The target is 2-hydroxymuconate tautomerase from Pseudomonadota, possibly one domain of it: MPIVRIEDPINRPTATRREVIETTYRCLKRVFGVSDEELQARYEHYRKEDFRAPGDKPEYVQVNITVFKGRTLETKRKLYKELSNALAEMLAIAPSSVLILLDEHDAENWGMQGGIPASEIDFGYSVNL

The starting binder is an antibody Fv: VH: QVQLQESGPGLVKPSETLSLTCTVSGFSIRGSAIHWVRQAPGKGLEWLGVIRYIGITKYNTPFTSRLTISVDTSKNQFSLKLSSVTAADTAVYYCARSHFRVLEHWGQGTLVTVSS VL: EIVLTQSPDFQSVTPKEKVTITCRASQSVGDYVHWYQQKPDQSPKLLIKHASELVSGIPSRFSGSGSGTDFTLTINSLEAEDAATYYCQQNLYDPMTFGQGTKLEIK

Co-folded model of the target and the binder:
Amino acid sequence: MPIVRIEDPINRPTATRREVIETTYRCLKRVFGVSDEELQARYEHYRKEDFRAPGDKPEYVQVNITVFKGRTLETKRKLYKELSNALAEMLAIAPSSVLILLDEHDAENWGMQGGIPASEIDFGYSVNL
Amino acid sequence: QVQLQESGPGLVKPSETLSLTCTVSGFSIRGSAIHWVRQAPGKGLEWLGVIRYIGITKYNTPFTSRLTISVDTSKNQFSLKLSSVTAADTAVYYCARSHFRVLEHWGQGTLVTVSS
Amino acid sequence: EIVLTQSPDFQSVTPKEKVTITCRASQSVGDYVHWYQQKPDQSPKLLIKHASELVSGIPSRFSGSGSGTDFTLTINSLEAEDAATYYCQQNLYDPMTFGQGTKLEIK
Repeated sequence: MPIVRIEDPINRPTATRREVIETTYRCLKRVFGVSDEELQARYEHYRKEDFRAPGDKPEYVQVNITVFKGRTLETKRKLYKELSNALAEMLAIAPSSVLILLDEHDAENWGMQGGIPASEIDFGYSVNL
Repeated sequence: QVQLQESGPGLVKPSETLSLTCTVSGFSIRGSAIHWVRQAPGKGLEWLGVIRYIGITKYNTPFTSRLTISVDTSKNQFSLKLSSVTAADTAVYYCARSHFRVLEHWGQGTLVTVSS
Repeated sequence: EIVLTQSPDFQSVTPKEKVTITCRASQSVGDYVHWYQQKPDQSPKLLIKHASELVSGIPSRFSGSGSGTDFTLTINSLEAEDAATYYCQQNLYDPMTFGQGTKLEIK
């Protein structure tokens, strides 16, 4: 159940924001093996005075992805590389201006489907790869 | 076949505006980024900037006040304008198509000489 | 801005010899280094992307290696048609930057 939050100090057109979300979905589906029904996203524009990038970079996008705990570092490495390159191309920014942060939580810490712990739900995929 | 073709005047007077066109074919411009790179005679390569089909641009810092890159989607054309030129702007100008910011296909280049 | 320094600037080489060209970045660029060949009066041609990925259609005598700050382009058996200027380029940071070039000539 990945939850995507995209933080961006540049006010992007609606079509561009939609494409960024869809690109992130494709990367998550391909690398993490999640289904369309599990994906959700928010695009959060920050005013420049409310957003300080490392090294005062004029362009900087942070992608926060909250996920179940259990993916291997090798799987995470593939996601970071693929998503950073795809977003850099999409937004015409350097790949060094994309930060991806995974926020991992044990499945028991997710109350879903009417208050059921996710550890008690069968999603039909493995999170330990 | 991916093809890129630069065109424009070969001679531009100092203080005037250099104007070039890159005509493209053989790929979808909706998913593409076009870069401009120049090379002064006998010198190395200098990246000028990039444009996405939807109009997102980025320019190399020294050129931000003088450079405009644009797209005409009805003609499959990308344009470069560089204002207030001097002899230092004499170069071969290339357009190049990128895939994930790698410059995979280049035009043939067009020489622009800045001279009185 | 990332400075790429190539070595050597110039090399005269004998056909069929192994040629090595180096590129050093002023700071780590990961594997975001690409190599181009430029023959006289021609546009640059991409040979290697992401340090070591040979581009489709490029002869297998070309190879690349390296990561971080130090990168190498190798031509394992030089052919006469390989006389050209070779550039490394980084695209991890903006602006994209190129090395100063390495000119190869045939003896």

The site on the target combines helical residues (T16, E19, K81, E82, N85, A86 and A88 to L91) with loop residues (E59 and A92 to S96). Binder residues are marked heavy or light, and numbering runs sequentially along each chain. Every structure and outcome here is computed, and none has been tested by experiment.

Light Y93 sits in CDR-L3, with unknown contacts because the starting design cannot be placed reliably on the target. Does binding survive light Y93→N intact?

Prediction: No, it weakens. The mutant has no reliable placement either, so contacts cannot explain the loss.

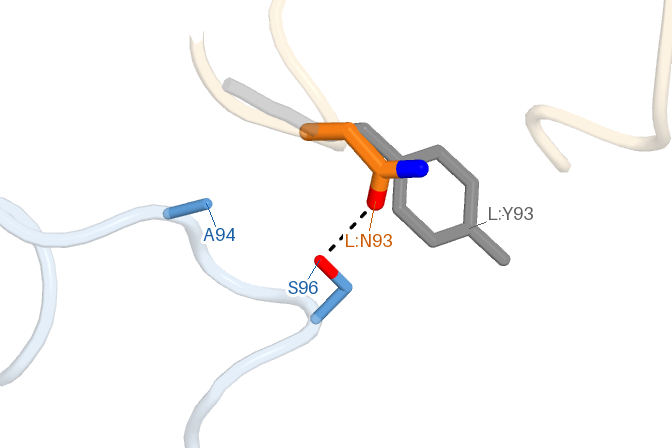
Light Y93→N near target A94 and S96, with the old side chain in gray, the new in orange and target residues in blue. The close-ups each come from a single predicted structure, whose polar contacts are dashed; the discussion ignores those that don't recur across predictions.

Heavy F100 in CDR-H3 and light L92 and Y93 in CDR-L3 likewise have no assignable partners. Would ordering heavy F100→Y + light L92→S + light Y93→M give me a better binder than I have now?

Prediction: No, a worse binder. Its position remains uncertain, and no one mutation can be blamed. The start is still the best design so far.

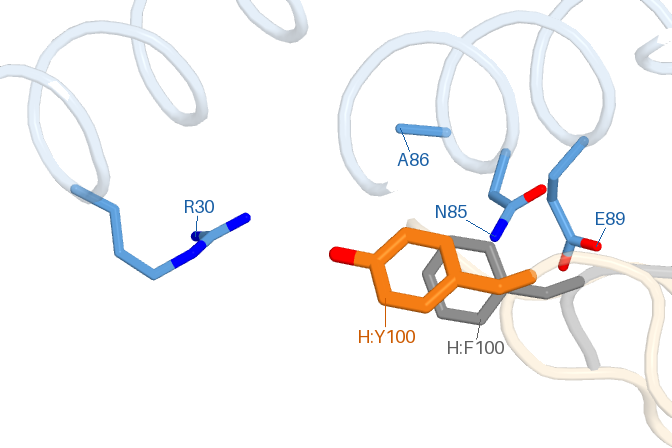
Heavy F100→Y with target R30, N85, A86 and E89.

Heavy R52 lies in CDR-H2, its contacts also unknown. Will the target be bound less tightly after heavy R52→F?

Prediction: No, more tightly. The complex now takes a definite shape, with heavy F52 resting against target M90. An aromatic ring probably suits that nonpolar methionine better than a charged arginine does. This mutation is carried forward.

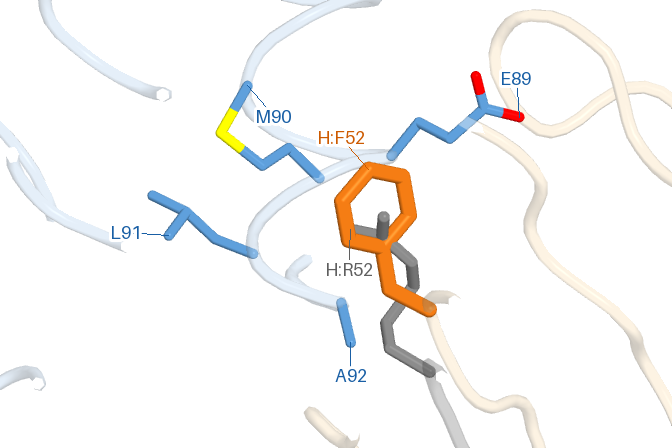
Heavy R52→F with target E89, M90, L91 and A92.

Heavy R101 in CDR-H3 lies against target A88, E89 and P95. Its backbone hydrogen-bonds to target E89, and its side chain to the backbone of target I93. Might you tell me whether heavy R101→L makes this a weaker binder?

Prediction: Yes, a far weaker binder, with no dependable placement. Leucine is shorter and its side chain cannot donate a hydrogen bond, so an anchor to the target backbone is probably lost.

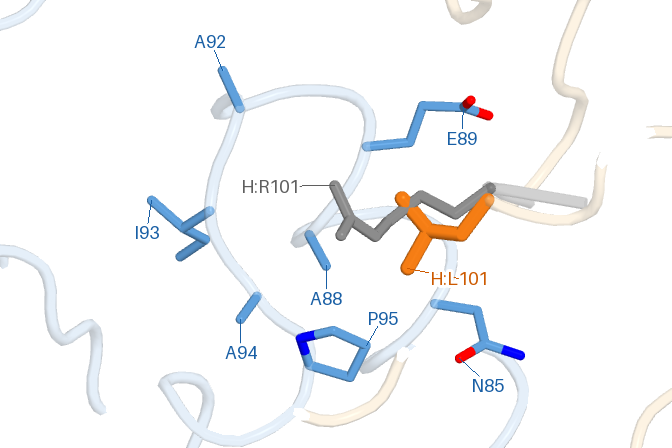
Heavy R101→L with target N85, A88, E89 and A92 to P95.

Heavy F52 meets target M90, while heavy H99 in CDR-H3 grazes target E89. Heavy F100 covers target N85 and A86, and its backbone hydrogen-bonds to target E89. Is complex formation favoured or disfavoured by heavy F52→M + heavy H99→A + heavy F100→K?

Prediction: Strongly disfavoured. No convincing complex forms. Losing the ring beside target M90 or burying a lysine against the helix could be costly, but the effects cannot be separated.

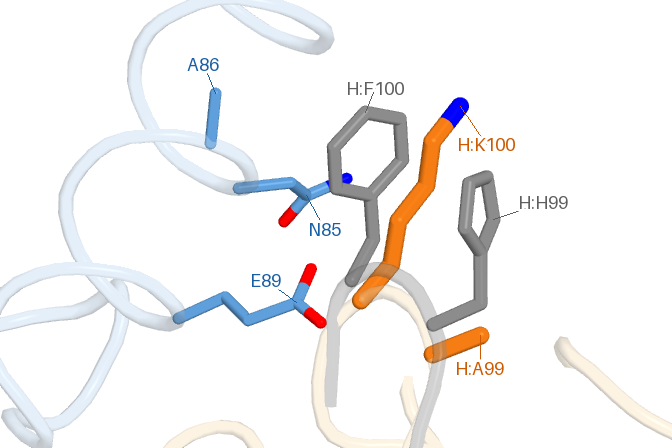
Heavy F100→K + heavy H99→A with target N85, A86 and E89.

In the best design so far, light Y93 rests on target S96. Briefly: light Y93→D and binding?

Prediction: No appreciable effect. Light D93 hydrogen-bonds to target S96, and light D94 is no longer close to the like charge of target E59. A polar contact may make up for the lost ring packing. The tyrosine is kept.

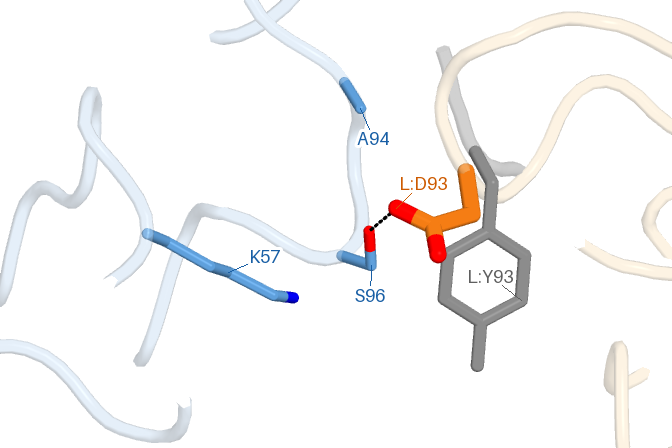
Light Y93→D with target K57, A94 and S96.

Light D94 in CDR-L3 touches target A94 and hydrogen-bonds to its backbone, while sitting near the negative charge of target E59. Does binding survive light D94→F intact?

Prediction: No, it weakens greatly, and the binder's position becomes uncertain. The hydrogen bond, which a phenyl ring cannot make, seems to outweigh any charge repulsion. The ring may also be too bulky.

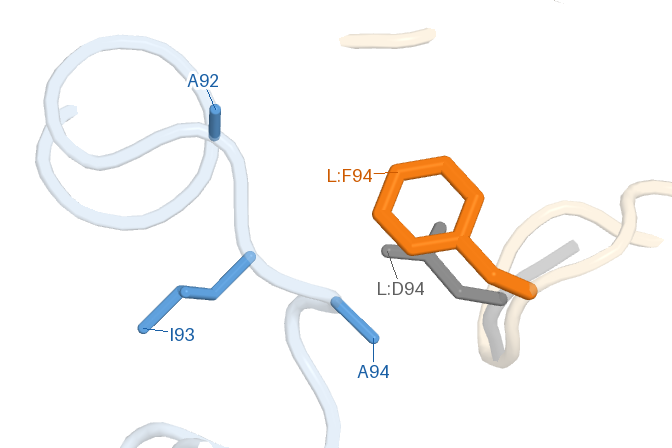
Light D94→F with target A92, I93 and A94.

Heavy F100 lies over target N85 and A86, its backbone bonded to target E89. Would ordering heavy F100→M give me a better binder than I have now?

Prediction: Yes, a better binder. Heavy M100 keeps the same contacts. Elsewhere, heavy R101 leaves target P95, and light D94 is no longer near target E59, though that relief brought no net gain with light Y93→D. Flexible methionine may fit the helix better, but the contacts do not settle the reason. This mutation joins heavy F52 in the best design so far.

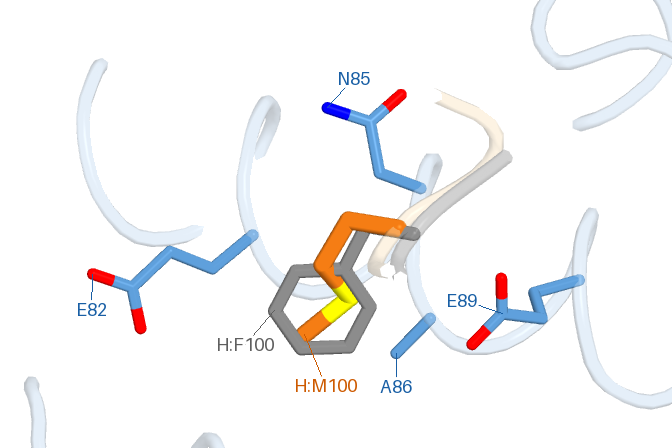
Heavy F100→M with target E82, N85, A86 and E89.

Heavy Y53 in CDR-H2 just reaches target E19, light Y93 rests on target S96, and light D94 holds the backbone of target A94. Will the target be bound less tightly after heavy Y53→W + light Y93→P + light D94→N?

Prediction: Yes, much less tightly. Heavy W53 settles against target E19 and M90, heavy F52 gains target E89, and heavy R101 regains target P95. However, light P93 and N94 make no lasting contact, light L92 loses its packing on target P95 and its backbone pairing with target S96, and heavy R101 loses its bond to target I93. Extra packing apparently cannot repay a loosened hold on the target loop.

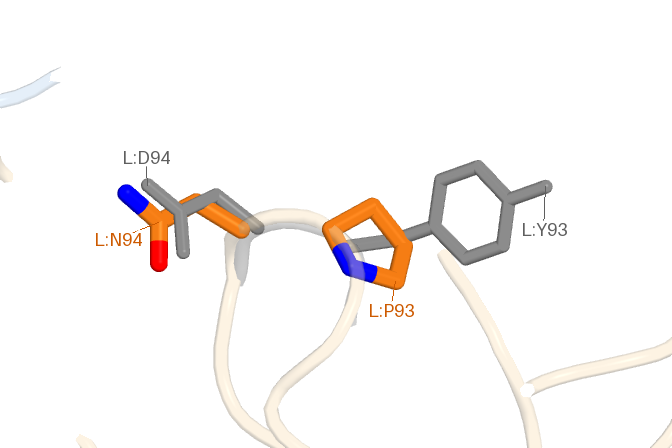
Light D94→N + light Y93→P, with the old binder laid onto the new pose and no target residue close enough to draw.

Light H50 in CDR-L2 leans on target K81. I was wondering: does light H50→M make this a weaker binder?

Prediction: Yes, a weaker binder. Light M50 still touches target K81, and heavy R101 regains target P95, so the contacts offer no clear explanation. The histidine stays.

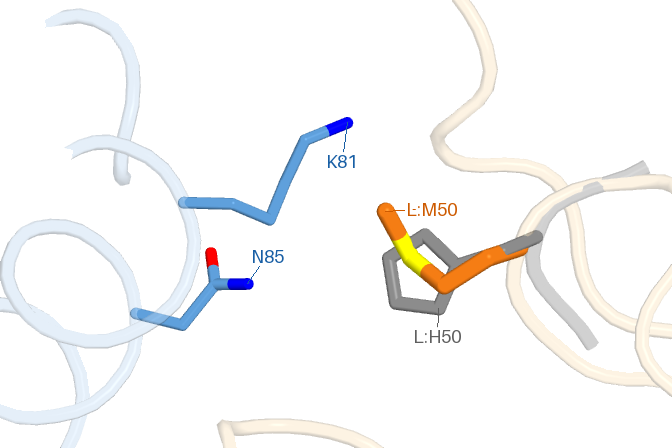
Light H50→M with target K81 and N85.

Heavy F52 contacts target M90, heavy S98 in CDR-H3 hydrogen-bonds to target E89, and light D94 bonds to the backbone of target A94. Is complex formation favoured or disfavoured by heavy F52→G + heavy S98→M + light D94→I?

Prediction: Heavily disfavoured. The mutant cannot be placed with confidence. It gives up a ring and two hydrogen-bonding side chains at once, and any of those losses could contribute.

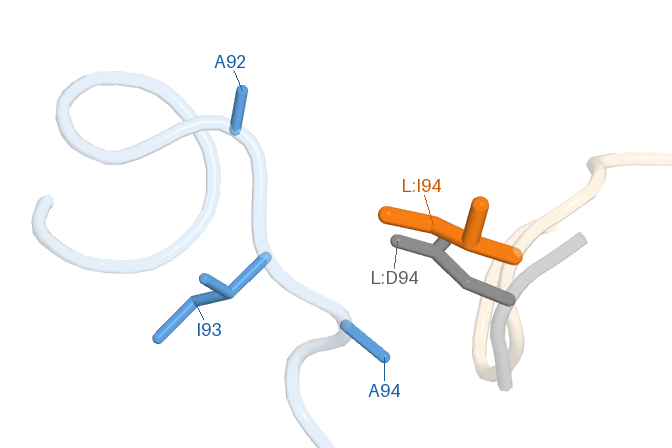
Light D94→I with target A92, I93 and A94.

Heavy R30 in CDR-H1 brushes target E19. In CDR-H2, heavy F52 rests on target M90 and heavy T57 skims target A92. Briefly: heavy R30→I + heavy F52→Y + heavy T57→K and binding?

Prediction: It improves. Heavy Y52 keeps target M90 and adds packing and a hydrogen bond to target E19. Heavy I30 has no persistent partner, and heavy K57 only skims target A92. The new hydroxyl is a plausible cause, although no mutant isolates it. All three mutations are carried forward.

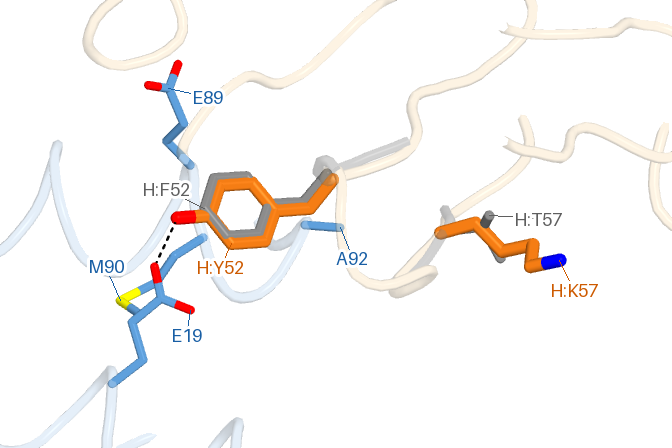
Heavy F52→Y + heavy T57→K with target E19, E89, M90 and A92.

Heavy H99 grazes target E89, and light E53 in CDR-L2 has no regular partner. Light L92 lies against target P95 and S96, hydrogen-bonding to the latter through its backbone. Does binding survive heavy H99→N + light E53→W + light L92→V intact?

Prediction: No, it weakens sharply, leaving no trustworthy placement. Valine, shorter and branched nearer the backbone, might upset the pairing with target S96, but either of the other mutations could be responsible.

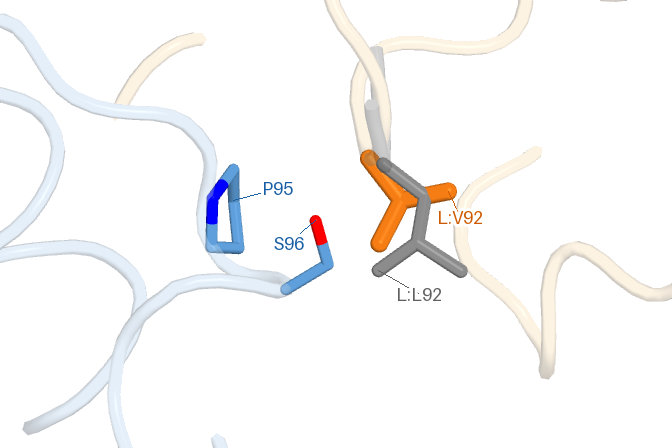
Light L92→V with target P95 and S96.

Light D94 still touches target A94 and hydrogen-bonds to its backbone. Would ordering light D94→H give me a better binder than I have now?

Prediction: No, a far worse binder. Light H94 makes no sustained contact. Also gone are the salt bridge from heavy K58 to target E59, the packing of light H50 on target K81, and the backbone pairing of light L92 with target S96. Together with the phenylalanine result, this suggests that the small aspartate helps seat the wider interface.

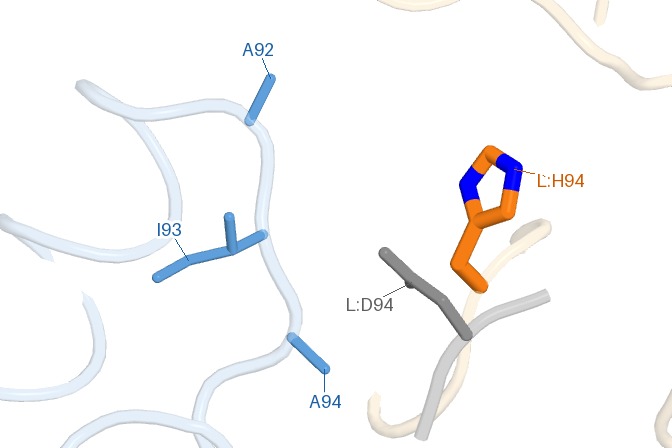
Light D94→H with target A92, I93 and A94.

The best design overall differs from the start by heavy R30→I + heavy R52→Y + heavy T57→K + heavy F100→M: VH: QVQLQESGPGLVKPSETLSLTCTVSGFSIIGSAIHWVRQAPGKGLEWLGVIYYIGIKKYNTPFTSRLTISVDTSKNQFSLKLSSVTAADTAVYYCARSHMRVLEHWGQGTLVTVSS VL: EIVLTQSPDFQSVTPKEKVTITCRASQSVGDYVHWYQQKPDQSPKLLIKHASELVSGIPSRFSGSGSGTDFTLTINSLEAEDAATYYCQQNLYDPMTFGQGTKLEIK

It is predicted to bind far better than the start, with moderate confidence in the modelled interface.

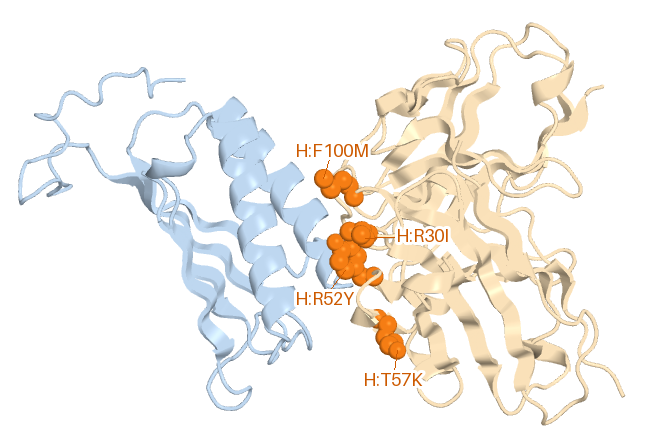
The whole final complex, with the target pale blue, the binder pale orange and the side chains that differ from the start as orange spheres.

What does this target want from a binder?

Along the helices, the predictions favour an aromatic residue at heavy 52 against target M90, with tyrosine also reaching target E19, and methionine over phenylalanine at heavy 100. They favour arginine at heavy 101, bonded to the backbone of target I93. Target E89 takes hydrogen bonds from heavy S98 and the CDR-H3 backbone.

Along the target loop, they favour aspartate at light 94 for the backbone of target A94, with light L92 paired to target S96. Light 93 accepts tyrosine or aspartate, and histidine is preferred to methionine at light 50. Salt bridges from heavy K58 to target E59 and from light D31 to target K81 also appear, though neither is tested directly.

The predictions argue against leucine at heavy 101, rings at light 94, and combinations that gain packing on the helices while giving up hydrogen bonds to the target loop.